Side-chain swaps in a minibinder for a MarR-type protein

An aspartate stands out in this binding site, an acidic side chain next to a tiny glycine and one helical turn from a tyrosine. It belongs to the target, an HTH marR-type domain-containing protein from Eubacteriales. Every structure here is computed, and every verdict on binding comes from a prediction rather than a measurement.

Target sequence: MAGERESVRRLMVAINRVDGIWYLLARKSGMKVNTISLLFALDDGKAHTQKQICEEWIIPRTTINTVVKECVELGYVELEQIDRSKEKLVRLTEKGMQYTQQVLELFYRSENEAMRRTLEIHSPDFIDSLTSYADFLQEEIKKKPQQEGINKK

Starting minibinder, 77 residues: MLLFKRMQDIYERAAEGLPPEEAEALKEFFEDRVDPALAVLFGESDESPEEQADLQDLDVLEAELSEFIERYRAAQQ

Backbone model:
């Protein structure tokens, strides 16, 4: 529908604007984007699998291996074996937590202030709306549209 | 979707294994190439619609990075 198409386009532009500002912040930091993404993923102080990190933060699987290895060598990250699993848990060390807070301070300060100003004029319900949109989009992609819509004419 | 993340991934792939001087030159070229693409998204570009589309074309970016390295190498003595 024309109205839905326009709404999707506006959403995509908004998403790409945020993506572009994030790029500028990463460039100012002098850090690789995927290293910053790893630090964001681990900054909750919990252990995560590499699979979970790749999926939630959209880091290529081959890239995550390199970034994690570098962070282990620098003392920022540690690995924990899960029984006999091939996957290991990844967590910030105490040194890594301090480094992360130092490096990500600009990101957090900018994001928190932007969010604070947004919430002065909008409720946080837009976050739930975006989450619902992502869930619905995933559902639609899992359908087989070639059999239902494209080939029936 | 995630245009600049994808641009960054393309740049990182192109920079893989380059000698430090070439990697630094490519980084500077890439940053200068990305700035006008950002301007397009914020409505700050005065380029034609066709030029704006090229600025955000990932295949164009990949070719530009490749050509830059080739020219950089040819200019070295």
């Amino acid at each position: 529908m024309a109205g839905e198409r326009e709404s999707v386009r506006r959403l995509m532009v908004a998403i790409n604007r945020v993506d572009g500002i994030w790029y500028l912040l990463a460039r100012k930091s002098g850090m690789k984007v995927n290293t910053i993404s790893l630090l964001f993923a681990l900054d909750d102080g919990k252990a995560h699998t590499q699979k979970q990190i790749c999926e939630e933060w959209i880091i290529p699987r081959t890239t995550i291996n390199t970034v994690v290895k570098e962070c282990v060598e620098l003392g920022y990250v540690e690995l924990e074996q899960i029984d006999r699993s091939k996957e290991k848990l990844v967590r910030l060390t105490e040194k890594g937590m301090q480094y992360t807070q130092q490096v990500l301070e600009l990101f957090y300060r900018s994001e928190n202030e932007a969010m604070r100003r947004t919430l002065e004029i909008h409720s946080p319900d837009f976050i739930d709306s975006l989450t619902s949109y992502a869930d619905f989009l995933q559902e639609e992609i899992k359908k087989k549209p070639q059999q239902e819509g494209i080939n029936k004419k | 979707m995630l245009l600049f993340k994808r641009m960054q991934d393309i740049y990182e792939r192109a920079a893989e294994g380059l000698p430090p001087e070439e990697a630094e030159a490519l980084k500077e070229f890439f940053e200068d190439r990305v700035d006008p693409a950002l301007a397009v998204l914020f409505g700050e570009s005065d380029e034609s619609p066709e030029e704006q589309a090229d600025l955000q074309d990932l295949d164009v970016l990949e070719a530009e990075l490749s050509e830059f390295i080739e020219r950089y190498r040819a200019a070295q003595q």

That aspartate is the target's Asp19. The start of the binder's first helix meets it, while the second helix lies along the target's Gly20, Tyr23 and Arg27. All swaps are in the binder, and each variant is compared with the parent sequence, meaning the best design so far.

Does binding get worse or better with p.Leu2Thr, p.Lys27Ala and p.Phe29Arg? Much worse, the prediction says. Binder Leu2 rests against target Asp19 in the parent, while binder Lys27 and Phe29 make no lasting contact. The variant has no reliable placement on the target. Threonine may offer too little nonpolar surface, though the other swaps could disturb the binder's own fold.

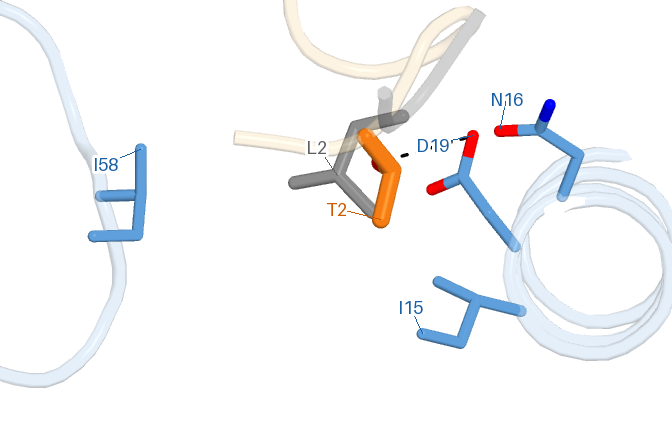
The p.Leu2Thr swap near target Asp19 and Ile58, with the old side chain gray, the new one orange and target residues blue. Throughout, dashed lines are the polar contacts of just the one model drawn; the text goes by what most predictions agree on, which may be fewer bonds.

Which bin fits p.Lys5Pro, p.Asp9Glu and p.Glu31Arg: stronger, weaker or no change? Far weaker, as modelled. Binder Lys5 hydrogen-bonds to target Asn34 and, through its backbone, Asp19. Binder Asp9 only grazes target Asn34, and binder Glu31 lies against target Arg27. The variant finds no clear position. Proline cannot donate a backbone hydrogen bond, and a new arginine may repel the target's, so either could be responsible.

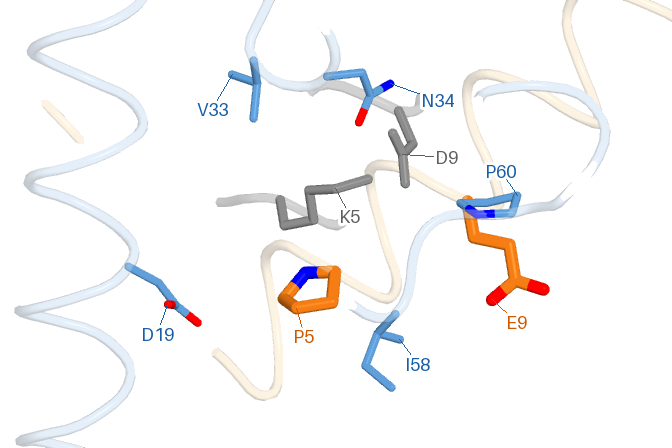
The p.Lys5Pro and p.Asp9Glu swaps near target Asp19, Asn34 and Ile58.

Suppose you could order p.Leu2Glu with p.Phe30Leu: would it bind better or worse than the parent sequence? Worse; predicted binding drops steeply. Binder Leu2 touches target Asp19 and binder Phe30 touches target Tyr23, but the variant's docking is uncertain. Plausibly, glutamate sets one negative charge beside another, while leucine gives up a contact between aromatic rings.

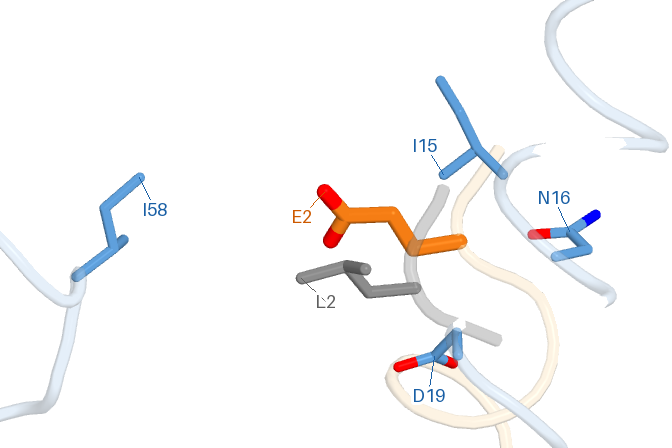
The p.Leu2Glu swap near target Ile15, Asp19 and Ile58.

Can you tell which way binding goes with p.Phe4Gln, p.Leu38Phe and p.Phe42Asn? Most likely far down. Binder Phe4 and Leu38 both cover target Gly20 and Tyr23, and binder Phe42 meets target Arg17 and Ile21. No dependable complex emerges. Glycine leaves room for nonpolar groups to settle close to a helix, so losing two rings and enlarging the leucine probably spoils that fit.

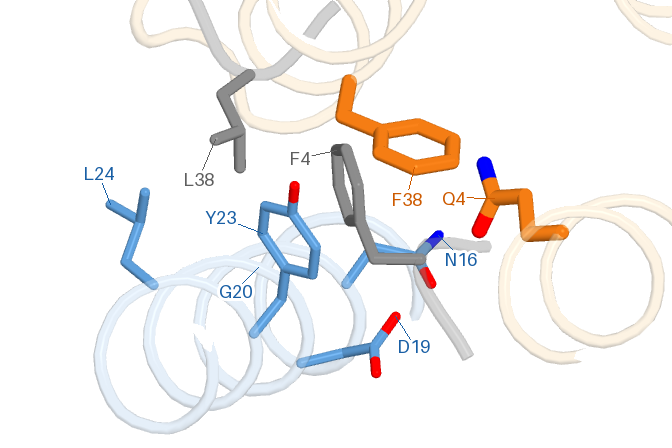
The p.Phe4Gln and p.Leu38Phe swaps, overlaid on the parent's pose, near target Asp19, Gly20 and Tyr23.

Where does p.Phe4Ser with p.Phe42Trp belong: stronger, weaker or unchanged? Much weaker, by prediction. The parent's Phe4 spans target Asp19, Gly20 and Tyr23, whereas the variant cannot be placed with confidence. Serine would leave that patch largely bare, and tryptophan may crowd target Arg17 and Ile21. Both phenylalanines change again, so their roles stay entangled.

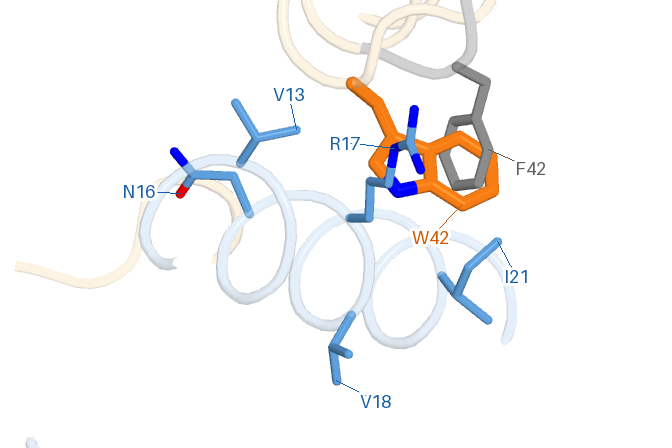
The p.Phe42Trp swap, overlaid on the parent's pose, near target Arg17 and Ile21.

Is p.Leu3Ala with p.Phe30Trp a better or worse order than the parent sequence? Worse; expected binding falls sharply. Binder Leu3 makes backbone hydrogen bonds to target Asn16 and Asp19, and binder Phe30 leans on target Tyr23. The variant has no settled pose. Alanine keeps the backbone and tryptophan remains aromatic, so these contacts do not readily explain the loss.

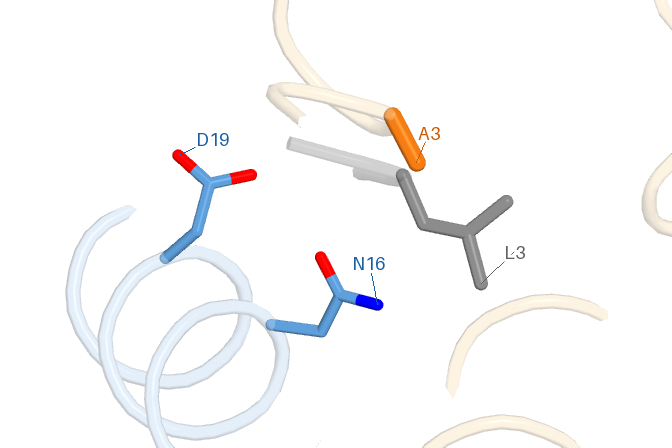
The p.Leu3Ala swap near target Asn16 and Asp19.

Do p.Leu2His and p.Gln8Val help or hurt binding? They most likely hurt badly. In the parent, Leu2 adjoins target Asp19 and Gln8 adjoins target Val33; the variant's position is unresolved. Histidine is more polar than leucine, and branched valine suits a helix less well than glutamine. Either might unsettle this end of the binder.

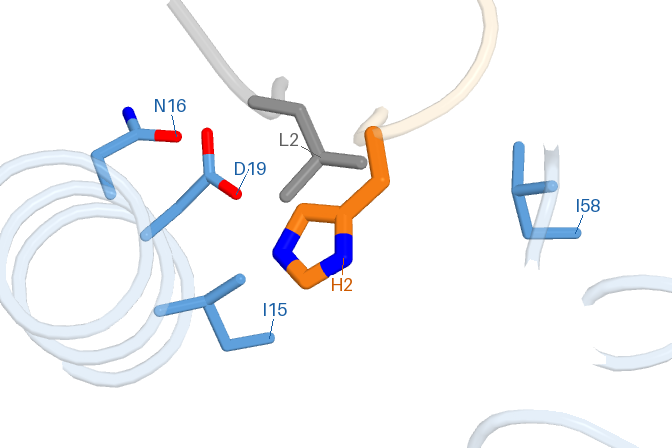
The p.Leu2His swap near target Ile15, Asp19 and Ile58.

How would you sort p.Leu3Asn with p.Leu38Asn: stronger, weaker or the same? Far weaker, as computed. Binder Leu3 bonds through its backbone, while binder Leu38 nestles against target Gly20, Tyr23 and Leu24. No convincing arrangement remains. Burying a polar amide on that mostly nonpolar patch would be costly, although the swap at position 3 may contribute.

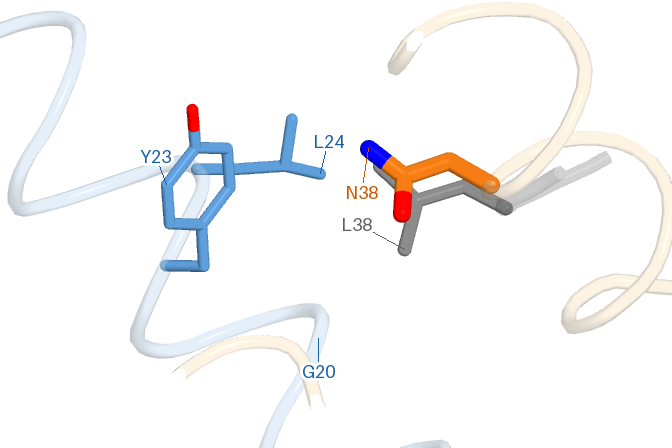
The p.Leu38Asn swap near target Gly20, Tyr23 and Leu24.

If you order p.Gln8Asn with p.Asp9Asn, should you expect better or worse binding? Better; predicted binding improves. Binder Asn8 keeps the contact with target Val33. Where Asp9 only brushed target Asn34, Asn9 hydrogen-bonds to it and to the target's Ile58 backbone, and touches Pro60. Binder Lys5 also gains hydrogen bonds to target Ser37 and the Trp57 backbone, plus contact with Ile58. Unlike aspartate, asparagine can donate hydrogen bonds, which suggests position 9 matters more, though neither swap is tested alone. Both enter the parent sequence.

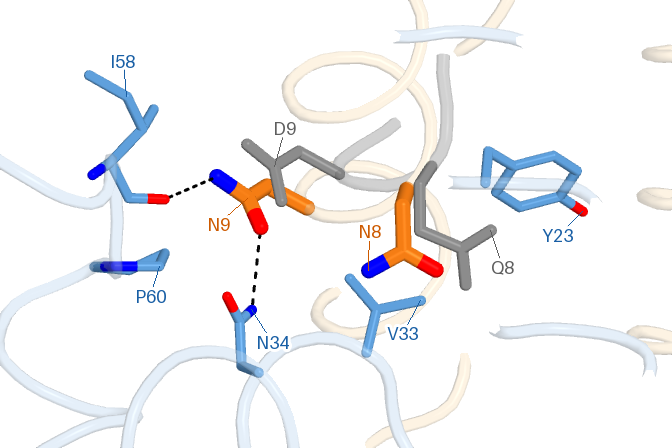
The p.Asp9Asn and p.Gln8Asn swaps near target Val33, Asn34, Ile58 and Pro60.

Does binding get worse or better with p.Leu2Phe and p.Arg13Glu? Much worse, most likely. In the current parent, Leu2 touches target Asp19 and makes a backbone hydrogen bond to target Asn16, while binder Arg13 hydrogen-bonds to target Thr62. The variant lacks a trustworthy pose. One swap adds bulk and the other reverses a charge, but the contacts cannot say which matters, or whether the pairing does.

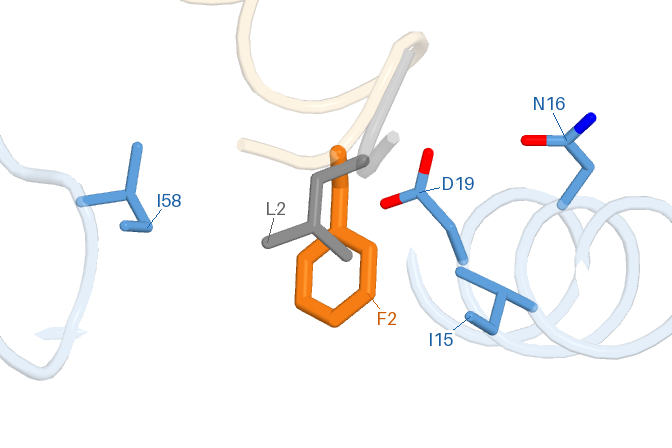
The p.Leu2Phe swap near target Asn16, Asp19 and Ile58.

Which bin takes p.Leu2Phe, p.Val34Ala and p.Leu41Ile: stronger, weaker or no change? Stronger, as modelled. Binder Phe2 extends leucine's contact with target Asp19 to Ile15 and Ile58, apparently bridging two nonpolar side chains. Binder Ala34 still meets target Tyr23, and Ile41 still meets target Asn16 and Arg17. Elsewhere, binder Phe42 gains target Leu24, while Lys5 loses its bond to target Ser37. The credit is shared, but phenylalanine at position 2 is evidently acceptable in this company. All three swaps carry forward.

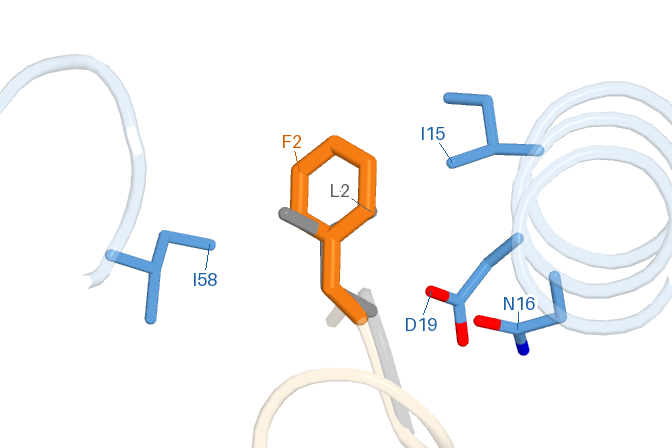
The p.Leu2Phe swap with target Ile15, Asp19 and Ile58.

Would an order of p.Lys5Asp with p.Asp35Tyr bind better or worse than the parent sequence? Worse; computed binding drops a long way. Binder Lys5 now hydrogen-bonds to target Asn34 and the backbones of Trp57 and Ile58, and binder Asp35 forms a salt bridge with target Arg27. The variant cannot be docked reliably. Aspartate lacks lysine's reach and donor group, and tyrosine lacks the bridge's charge, so two anchors probably go together.

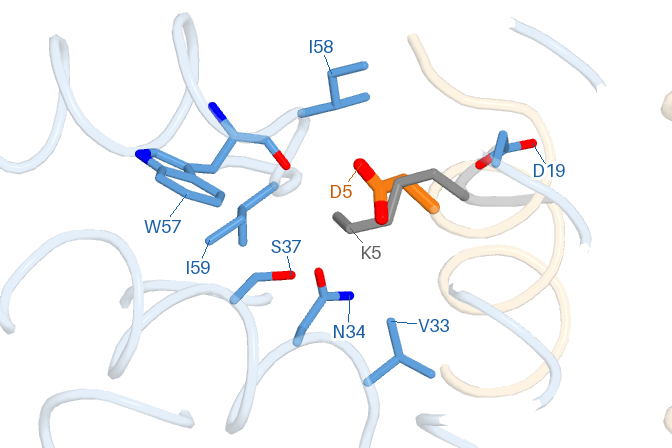
The p.Lys5Asp swap, overlaid on the parent's pose, near target Asp19, Asn34, Trp57 and Ile58.

Can you say how binding responds to p.Lys5Arg, p.Asn9Ala and p.Glu12Gln? It most likely gets far worse. Binder Lys5, Asn9 and Glu12 all hydrogen-bond to target Asn34, and Glu12 also bonds to the target backbone at Val33 and Asn34. The variant has no well-defined placement. Arginine keeps the charge but changes the shape, alanine loses the amide, and glutamine loses the negative charge, perhaps too much for one network.

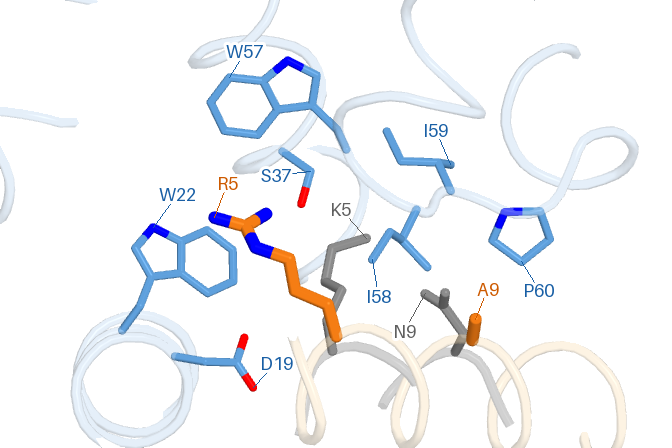
The p.Lys5Arg and p.Asn9Ala swaps near target Asp19, Trp57, Ile58 and Pro60.

Is p.Arg13Glu with p.Asp57Asn stronger, weaker or unchanged? Stronger, by prediction. Binder Arg13 no longer has a persistent target contact in this parent, and Glu13 now rests against target Pro60. Binder position 57 holds no steady contact before or after. One added contact explains little, and either swap could be responsible. Both swaps from the earlier p.Leu2Phe and p.Arg13Glu variant now coexist, so their effect seems to depend on the surrounding sequence. This variant becomes the parent sequence.

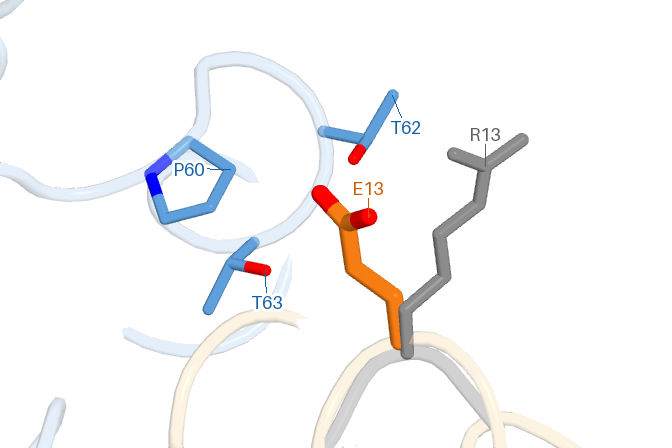
The p.Arg13Glu swap near target Pro60, Thr62 and Thr63.

Suppose you order p.Glu12Leu with p.Ile41Val: does binding rise or fall? It is predicted to fall steeply. Binder Glu12 hydrogen-bonds around target Val33 and Asn34, and binder Ile41 lies against target Asn16 and Arg17. The variant's binding position is unclear. Leucine's side chain cannot make those hydrogen bonds, which seems a greater loss than trimming a carbon from isoleucine.

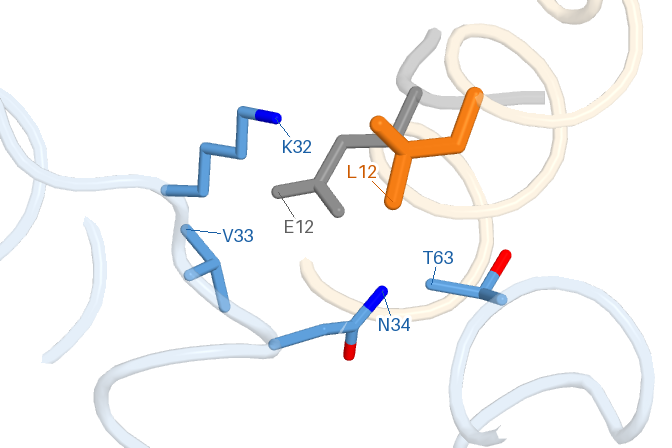
The p.Glu12Leu swap near target Lys32, Val33 and Asn34.

Does binding get worse or better with p.Phe2Gln, p.Glu13Gln and p.Glu16Asp? Worse, most likely. Binder Gln2 keeps target Ile58 but loses phenylalanine's contacts with Ile15, Asn16 and Asp19. Binder Gln13 still touches target Pro60, while Asp16 drops the hydrogen bond that Glu16 makes to target Thr66. Less nonpolar cover and a shorter acidic side chain plausibly share the cost.

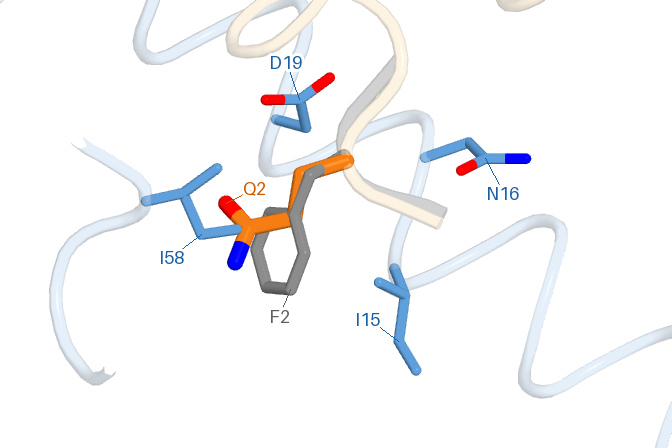
The p.Phe2Gln swap near target Ile15, Asp19 and Ile58.

How does p.Phe30Trp with p.Asp35Gly sort: stronger, weaker or no change? Far weaker, as computed. Binder Trp30 keeps the contact with target Tyr23 and adds a hydrogen bond to it, but Gly35 loses the salt bridge to target Arg27. Binder Phe42 gains target Gly20, while Phe4 slips off target Asp19 and Gly20, and Ile41 off target Arg17. The lost bridge, a helix loosened by glycine or the bulkier ring could each shift the interface.

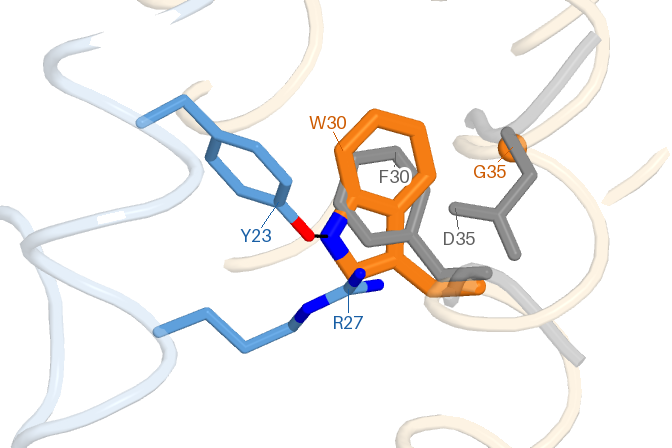
The p.Phe30Trp and p.Asp35Gly swaps near target Tyr23 and Arg27.

The best design carries p.Leu2Phe, p.Gln8Asn, p.Asp9Asn, p.Arg13Glu, p.Val34Ala, p.Leu41Ile and p.Asp57Asn. It is predicted to bind far better than the starting design, with a confidently modelled interface.

Final sequence: MFLFKRMNNIYEEAAEGLPPEEAEALKEFFEDRADPALAVIFGESDESPEEQADLQNLDVLEAELSEFIERYRAAQQ

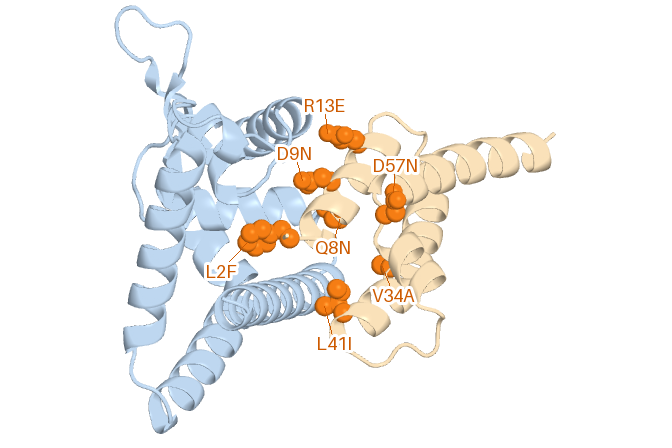
The whole final complex, with the target pale blue, the binder pale orange and side chains that differ from the start as orange spheres.

The predictions favor a binder whose backbone at positions 3 to 5 hydrogen-bonds to target Asp19, flanked by nonpolar side chains. Binder Phe2 reaches target Ile15 and Ile58, Phe4 and Leu38 cover target Gly20 and Tyr23, and Phe30 and a small Ala34 also meet that tyrosine. Binder Ile41 and Phe42 extend the cover to target Arg17, Ile21 and Leu24.

Around target Asn34 and Ile58, they favor precise polar partners: a long donor in binder Lys5, a neutral amide in Asn9 and an acid in Glu12. Binder Glu16 reaches target Thr66, and Asp35 pairs with target Arg27.

Because swaps always come in groups, the cautions are inferences. The predictions favor avoiding polar residues at binder positions 2, 4 and 38, replacements for Lys5 or Glu12, and loss of the negative charge facing target Arg27.